User: The target is N-acetylmuramoyl-L-alanine amidase from Paenibacillus.

Target sequence: MQLEIVWKGNEHTNSSDRKGEAPAIIVNHISAQSLTSLDAWYTCPDNKISSAHFAVSKNGTIHQYVSIERMAFSQGLEGERIALAPAFVVREKGMNPNRYAVSIEHEGMDGLLTEEQYQACLRLHRYIQRYVMKNWGHWISLDYEHVLGHFQIDAIRKANCPGPNFPWSRLYEDMRQMEEG

Starting minibinder sequence: NDDDDDDSEEDEELYKMVSKLYAKFLKLLVKKGPSMLKKMDEVYYDIATAENKKERKKVLEYYIKEIEKA

Co-folded model of the target and the binder:
């Protein structure tokens, strides 16, 4: 089944050049608001500070705000804290992770995903992997080192992102099986 | 929502503890397989729901000790 993605970004949506970095990680976030509120926030002229590439709604709808080819303003990690990030890729690269991250917002308040939302999330990870391979010749492994939660980037300020009930074990197992099959 | 620079040494310690825990835990996921995946949900839930930095440190110390036994 082909993945349907609805473009929602506009001229007010924050993005910038990746400055030579290819996407290397996928980072999962909790929206803590409705899909409609995210659309409004990421297209608001007054929003100068944040954005994401994708959002996945509770009914499995996928909205896109920023091209994978560009940097979204999602992780919020700078300076000396980069060297302390739980994620090895972030420590190894030693730079603002926004430059090589692809960010997915999950509509919800506590990280629990509906079945439709979960299936869309899984397919979106594969879509991103294939897009990056096509456009950079680089294969993002869908594993625990490259598919992250915001807490693995900013463990103190974002300790609960993408929400306490996010289905990490299911996601990693399904991605592992998908990579083998 | 408030980061306090007066706590920067404690924050650095917590970052190092979280990094240590997740690095060790993720290696165990590769080594032991699906049974450890269910444990990841439990570990993350406890860290994500800790009320403050002090309680999060206690949770981290507990799980680091548990993982070192494995």
């Amino acid at each position: 089944m082909q993945l349907e993605i609805v473009w929602k970004g506009n001229e007010h949506t924050n993005s910038s050049d990746r400055k030579g970095e290819a996407p290397a990680i996928i980072v999962n976030h909790i929206s803590a608001q409705s899909l409609t509120s995210l659309d409004a926030w990421y297209t608001c002229p007054d929003n100068k500070i944040s954005s994401a590439h994708f959002a996945v709604s509770k009914n499995g709808t996928i909205h896109q705000y920023v091209s994978i080819e560009r940097m979204a303003f999602s992780q919020g990690l700078e300076g000396e804290r980069i060297a302390l990030a739980p994620a090895f890729v972030v420590r190894e690269k030693g730079m603002n992770p926004n430059r090589y991250a692809v960010s997915i917002e999950h509509e919800g308040m506590d990280g629990l995903l509906t079945e439709e939302q979960y299936q869309a999330c899984l397919r979106l990870h594969r879509y991103i992997q294939r897009y990056v391979m096509k456009n950079w010749g680089h294969w993002i492994s869908l594993d625990y080192e490259h598919v992250l939660g915001h807490f693995q980037i900013d463990a103190i300020r974002k300790a609960n992102c993408p929400g306490p009930n996010f289905p990490w074990s299911r996601l990693y197992e399904d991605m592992r099986q998908m990579e083998e099959g | 929502n408030d980061d306090d620079d007066d706590d920067s040494e404690e924050d650095e310690e917590l970052y190092k503890m979280v990094s240590k825990l997740y690095a060790k835990f993720l290696k165990l996921l590769v080594k032991k397989g699906p049974s450890m995946l269910k444990k990841m949900d439990e570990v993350y839930y406890d860290i994500a729901t800790a009320e403050n930095k002090k309680e999060r440190k206690k949770v981290l110390e507990y799980y680091i000790k548990e993982i070192e036994k494995a």

Model: The structures and binding effects here are computed rather than measured, and may be mistaken.

User: The binder's Tyr44, in helix 2, lies against the target's Phe151, Gly163, Pro164 and Trp168 and hydrogen-bonds to the backbone of Cys161 and Gly163. Does Y44I lose affinity?

Model: Yes, it is predicted to lose affinity relative to the parent, the best design so far. The mutant has no reliable pose, so its contacts are unknown. Isoleucine is shorter and cannot make those hydrogen bonds, but that may not be the cause.

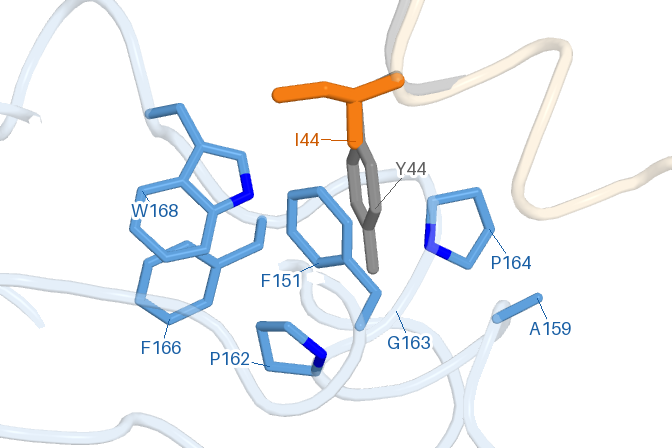
Y44I near the target's Phe151, Pro164 and Trp168, with the old side chain gray, the new one orange and target residues blue. Each close-up shows one of several predicted models, with close polar atoms joined by dashes; some don't hold up in repeat predictions, and the text doesn't count them.

User: The binder's Tyr22, in helix 1, touches the target's Phe151, while its Asp41, in helix 2, hydrogen-bonds to Ser169 and the Trp168 backbone. Is Y22S with D41N worth synthesizing for tighter binding?

Model: No, it is predicted to bind far worse than the parent, with no dependable placement. Losing either the ring or the negative charge could be responsible.

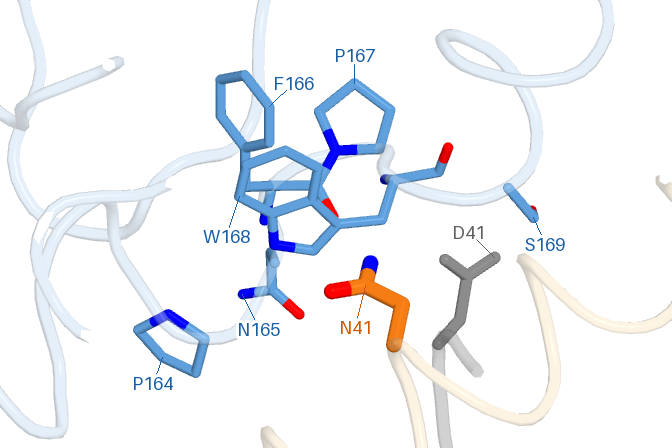
D41N overlaid on the parent's pose, near the target's Trp168 and Ser169.

User: Does Y22T alone, replacing that ring beside the target's Phe151, weaken or strengthen the association?

Model: It weakens the predicted association and leaves the pose uncertain. Threonine is probably too small to cover the surface the ring does.

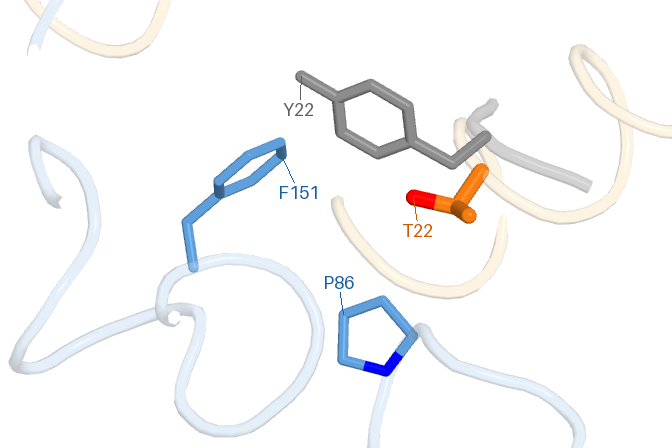
Y22T beside the target's Pro86 and Phe151.

User: In helix 1, the binder's Tyr15 contacts the target's Arg81, Leu84, Ala155 and Ile156 and hydrogen-bonds to Asp154. Its Tyr45, in helix 2, rests on Pro164. Does Y15W with Y45M cost affinity?

Model: Yes, the predicted loss is large, and no clear binding mode emerges. Tryptophan may fit poorly in the tyrosine's niche, though Y45M could also contribute.

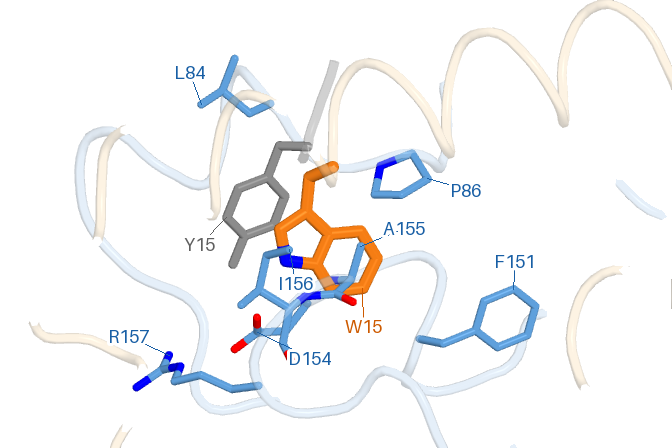
Y15W overlaid on the parent's pose, near the target's Leu84, Asp154 and Ile156.

User: The binder's Tyr15 and Tyr44 hydrogen-bond to the target's Asp154 and to the backbone around Cys161, respectively. Is Y15F with Y44F worth making?

Model: No, binding is expected to be much worse, and the pose is unreliable. Only the hydroxyls are removed, suggesting that at least one matters while its ring is in place.

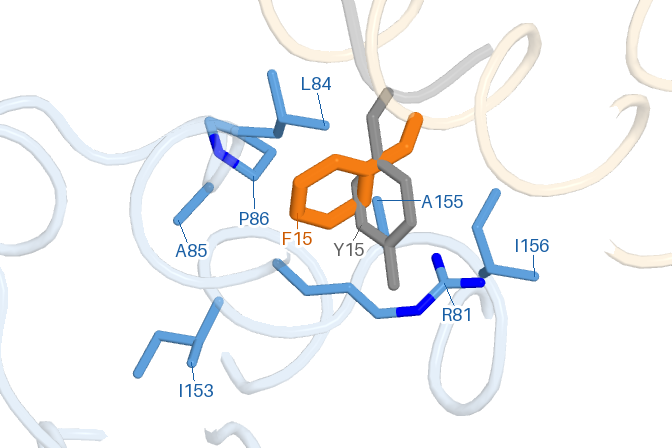
Y15F near the target's Arg81, Leu84 and Ile156.

User: The binder's Leu37, in helix 2, leans on the target's Ser169 and Glu173. Does L37S weaken or strengthen binding?

Model: It weakens it in the prediction, with no settled pose. Serine likely gives up nonpolar contact with that target helix, and it also favors helices less than leucine does.

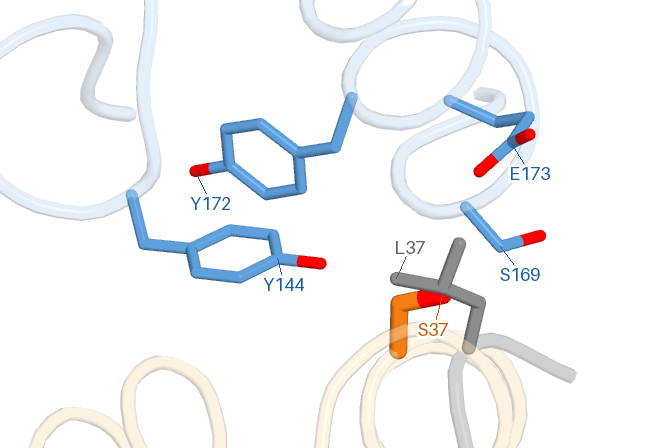
L37S facing the target's Ser169, Tyr172 and Glu173.

User: Does Y44V lose affinity, replacing the binder tyrosine that spans the target's Phe151, Trp168 and the loop around Gly163?

Model: No, predicted affinity is about preserved, though the parent stays. Val44 keeps Phe151 and Trp168 but loses the loop. Elsewhere, the binder's Ser19 gains a hydrogen bond to the target's Arg91 and its Tyr22 meets Pro86, which may compensate. The contacts don't explain why valine fares better than isoleucine.

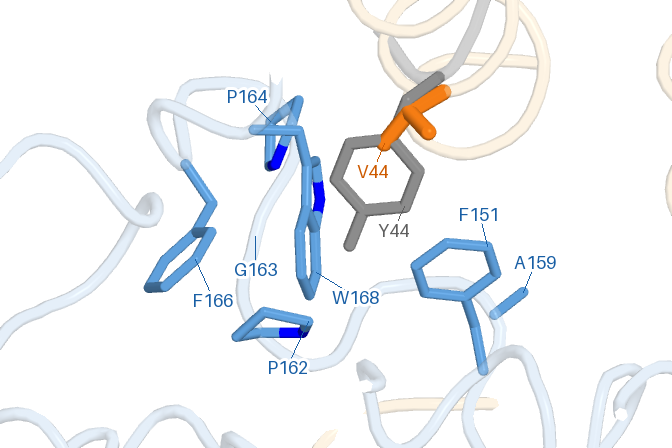
Y44V near the target's Phe151 and Trp168.

User: The binder's Ala48, in helix 2, sits against the target's Asn160 and Pro164. Is A48I a candidate for tighter binding?

Model: No, it is predicted to bind far worse and cannot be placed reliably. The helix probably passes too close to this loop to fit a bulky, branched side chain.

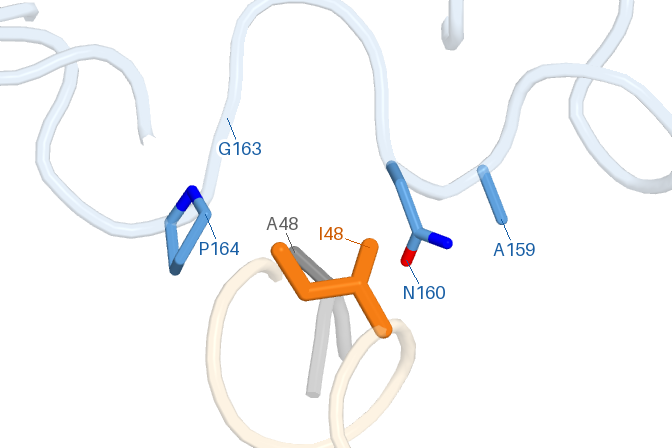
A48I beside the target's Asn160 and Pro164.

User: Does Y44F alone weaken or strengthen the association, given the binder tyrosine's bonds to the target's Cys161 and Gly163 backbone?

Model: It weakens it sharply in the model, leaving no trustworthy pose. Since valine is tolerated, the hydroxyl is not indispensable. Perhaps a full ring covers polar backbone groups without satisfying them, whereas valine leaves room for water.

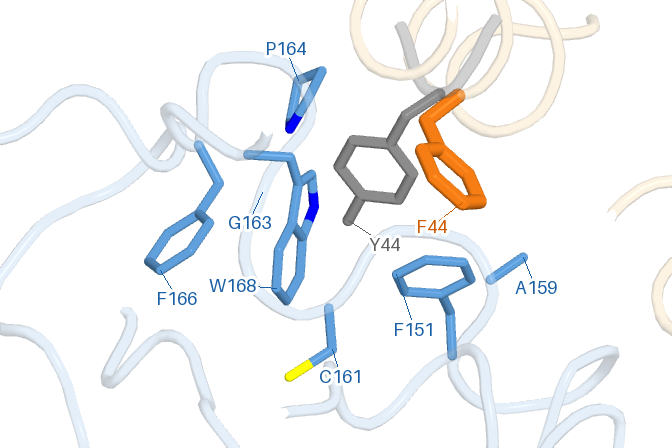
Y44F overlaid on the parent's pose, near the target's Phe151, Cys161 and Gly163.

User: The binder's Tyr15 nestles among the target's Arg81, Leu84, Ala155 and Ile156 while bonding to Asp154. Does Y15K lose affinity?

Model: Yes, a great deal in the prediction, and no firm pose remains. Lysine could in principle pair with Asp154, but it probably cannot replace the ring's broad nonpolar contact, and it brings a positive charge near Arg81.

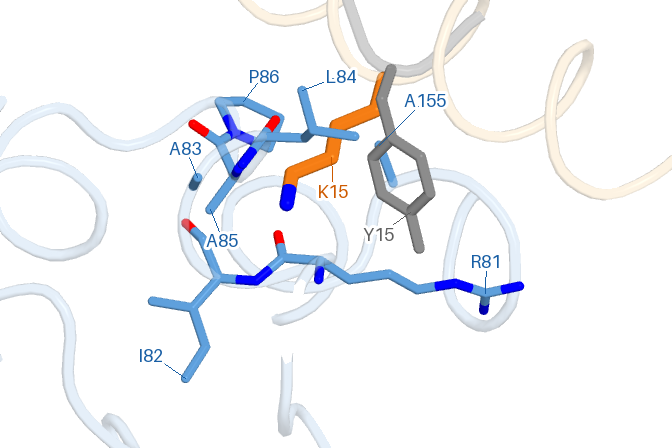
Y15K overlaid on the parent's pose, near the target's Arg81, Leu84 and Ala155.

User: The binder's Asp41 bonds to the target's Trp168 and Ser169, and its Tyr44 to the loop before them. Is D41N with Y44V worth synthesizing?

Model: No, predicted affinity falls, and the pose is unresolved. Y44V alone is neutral, which points to D41N, at least in this pairing. A carboxylate probably accepts hydrogen bonds from the backbone at the start of that target helix better than a neutral amide.

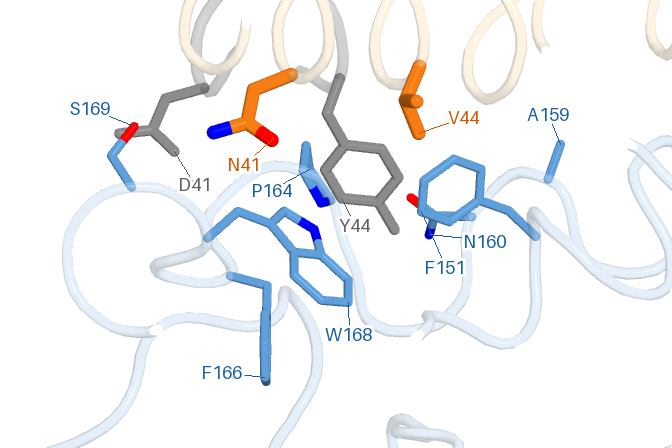
D41N and Y44V near the target's Phe151, Trp168 and Ser169.

User: The binder's Leu37 meets the target's Ser169 and Glu173, and its Tyr45 covers Pro164. Does L37F with Y45E weaken or strengthen the association?

Model: It is predicted to weaken it, and the placement is doubtful. Phenylalanine may be too bulky for the leucine's spot, or glutamate may be a poor partner for the nonpolar proline ring. The two effects can't be separated.

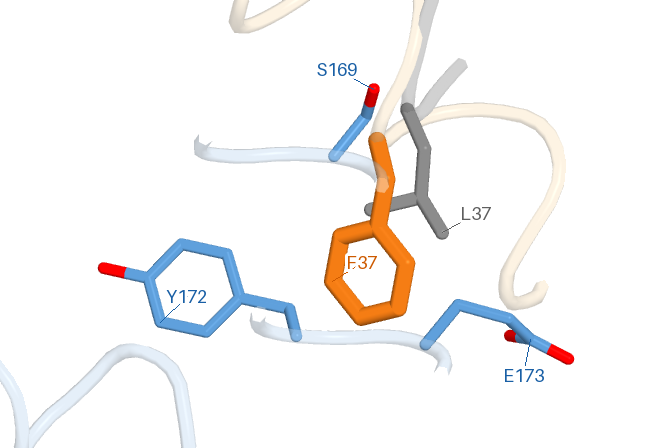
L37F facing the target's Ser169, Tyr172 and Glu173.

User: The binder's Lys16, in helix 1, touches the target's Leu84, and its Ile47, in helix 2, has no consistent target contact. Does K16S with I47Y lose affinity?

Model: No, it gains a lot of predicted affinity and becomes the parent. Ser16 makes no lasting contact, while Tyr47 hydrogen-bonds to the backbone of the target's Ala155 and lies against Ala159. The binder's Tyr44 adds contact with Pro162 and a bond to the Ala159 backbone, and its Phe25 reaches Tyr144. The binder's Asp11 and Tyr15 both let go of the target's Arg81. The longer, polar-tipped tyrosine plausibly bridges a gap that isoleucine cannot, but neither mutation is tested alone, so the credit belongs to the pair.

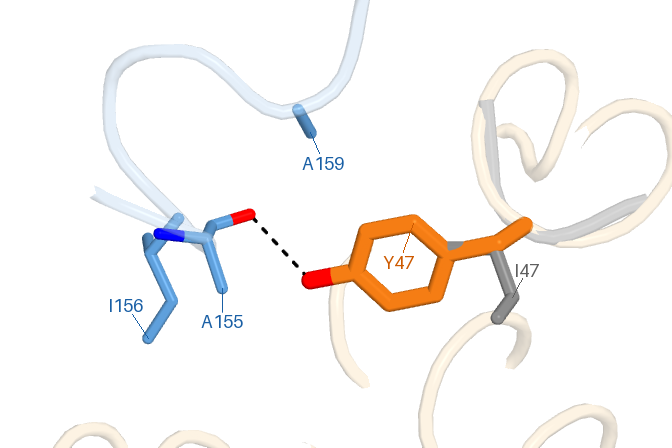
I47Y near the target's Ala155, Ile156 and Ala159.

User: In this parent, the binder's Leu26, in helix 1, touches the target's Tyr144 and Glu145. Its Tyr44 contacts Phe151 and Trp168 and bonds along the loop from Ala159 to Gly163. Is L26S with Y44I worth making?

Model: No, it is expected to bind far worse. Ser26 keeps only Tyr144, and Ile44 keeps Phe151 and Trp168 but none of the loop. The binder's Tyr22 and Phe25 also come off Tyr144, and its Asp41 loses the bond to the Trp168 backbone. Both helices seem to loosen, in keeping with the earlier loss from Y44I, though L26S may add to it.

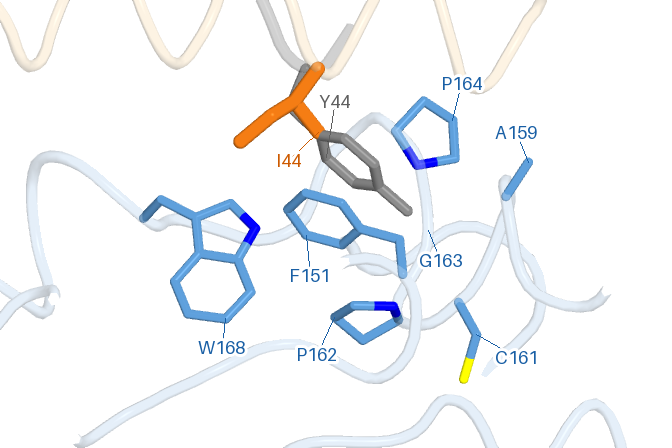
Y44I near the target's Phe151, Gly163 and Trp168.

User: The binder's Leu29, in helix 1, rests on the target's Tyr144, and its Met40, in helix 2, on Tyr144, Trp168 and Tyr172. Does L29Y with M40W weaken or strengthen binding?

Model: It weakens predicted binding. Tyr29 only grazes the target's Arg176, and Trp40 keeps Trp168 and picks up Phe151 but loses Tyr144 and Tyr172. The binder's Ala48 gains contact with Asn160, evidently not enough to compensate. Leucine and flexible methionine probably fit around Tyr144 better than rigid rings, though either mutation could be the main cause.

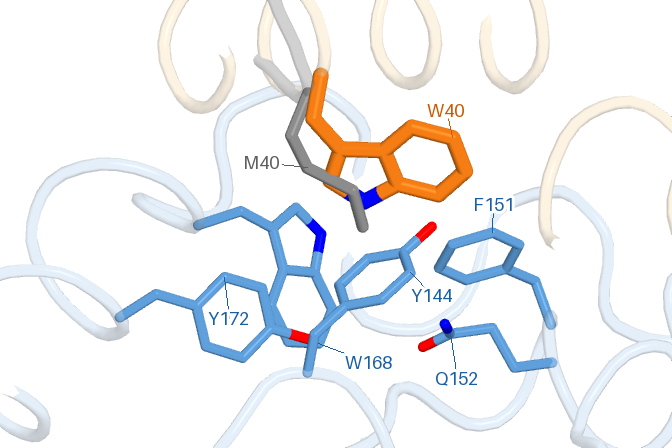
M40W among the target's Tyr144, Phe151, Trp168 and Tyr172.

User: The binder's Tyr22 now touches the target's Pro86, Ala87, Tyr144 and Gln152 and bonds to the Tyr144 backbone. Its Pro34, in helix 2, meets Arg176. Does Y22S with P34K lose affinity?

Model: Yes, predicted affinity drops. Ser22 still touches and hydrogen-bonds to Tyr144 but reaches none of the others, and Lys34 moves from Arg176 to Glu173. The binder's Asp11 regains its salt bridge with the target's Arg81, and its Tyr15 bonds to that arginine too, without making up the loss. The result fits the earlier cost of shrinking Tyr22, though P34K may share the blame.

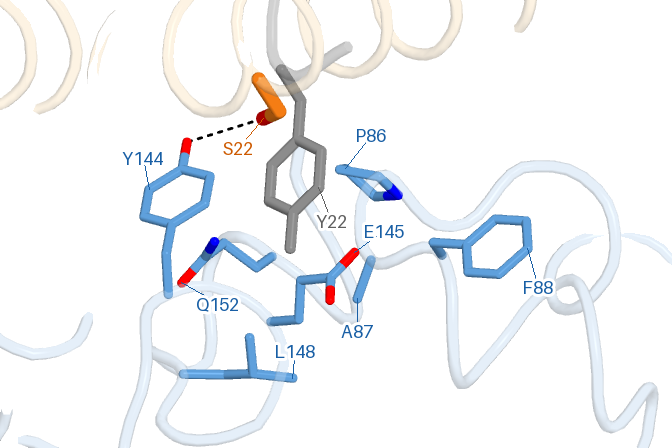
Y22S near the target's Pro86, Ala87, Tyr144 and Gln152.

User: The binder's Asp7, in the loop before helix 1, has no regular contact with the target. Is D7M worth synthesizing for tighter binding?

Model: Yes, it is predicted to bind better and becomes the parent. Met7 settles against the target's Arg81 and Leu84. The binder's Tyr15 gains a hydrogen bond to Arg81, while its Asp11 leaves Ile156. Methionine's long, nonpolar side chain probably covers the leucine and the arginine's hydrocarbon stem in a way that short, charged aspartate cannot.

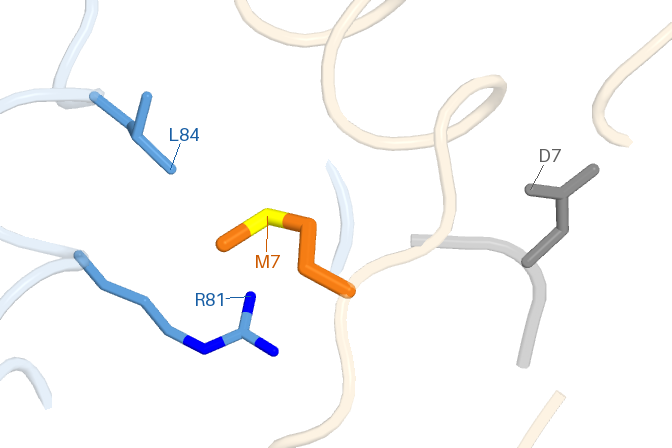
D7M near the target's Arg81 and Leu84, with the old binder overlaid on the new pose.

User: The binder's Asp4, in the same loop, brushes the target's Arg81, and its Ser19, in helix 1, lightly touches Leu84, Ala85, Pro86 and Arg91. Does D4E with S19I weaken or strengthen the association?

Model: It does neither in the prediction, so the parent stays. Glu4 remains only just in reach of Arg81. Ile19 makes fuller contact with Leu84 and Arg91, but the binder's Met40 loses the target's Tyr144, so the changes may cancel.

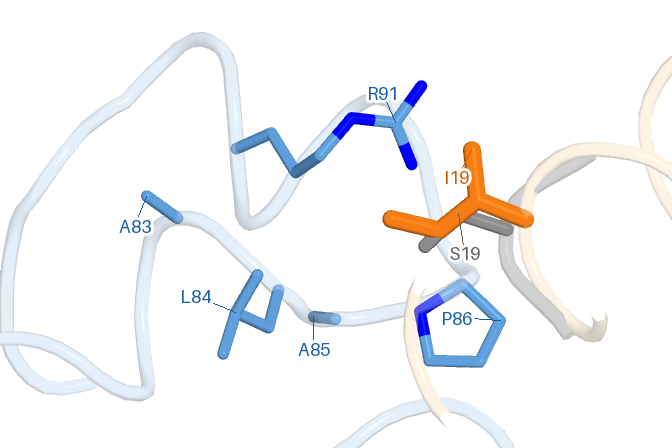
S19I near the target's Leu84, Pro86 and Arg91.

User: Which design is best overall, and what does this target want from a binder?

Model: The best carries D7M, K16S and I47Y. It is predicted to bind far better than the starting design, with a confidently modelled interface.

Final sequence: NDDDDDMSEEDEELYSMVSKLYAKFLKLLVKKGPSMLKKMDEVYYDYATAENKKERKKVLEYYIKEIEKA

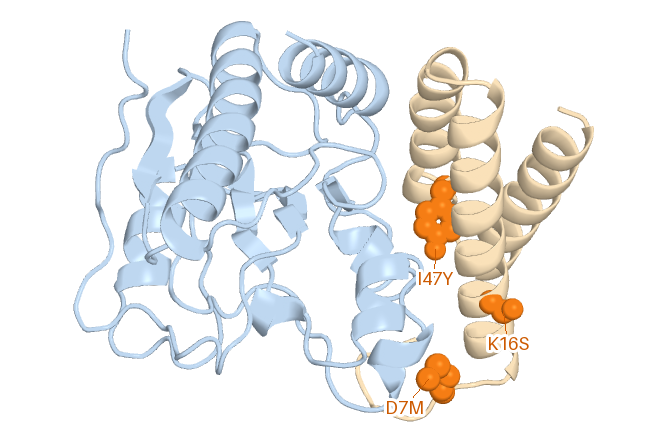
The final complex, with the target pale blue, the binder pale orange and the side chains that differ from the start as orange spheres.

The predictions favor tyrosines that combine ring contact with a hydrogen bond. The binder's Tyr15 sits between the target's Leu84 and Ile156 and bonds to Arg81 and Asp154, while its Tyr22 spans Pro86 and Tyr144. Its Tyr44 and Tyr47 bond to the target's backbone between Ala155 and Cys161, although Tyr47 is only tested together with Ser16.

They also favor aspartate at binder position 41, facing the target's Trp168 and Ser169, and a small residue at 48, beside Pro164. Nonpolar side chains suit the remaining patches: the binder's Met7 against the target's Arg81 and Leu84, its Leu37 against the helix bearing Tyr172, and probably its Leu26, Leu29 and Met40 around Tyr144.

The clearest things to avoid, by these predictions, are lysine at binder position 15, small polar residues at 22 or 37, isoleucine at 48, and phenylalanine or isoleucine at 44, where valine is merely neutral in the starting design. Asparagine at 41 and larger rings at 15, 29, 37 or 40 also look unfavorable, but that evidence comes only from paired mutations.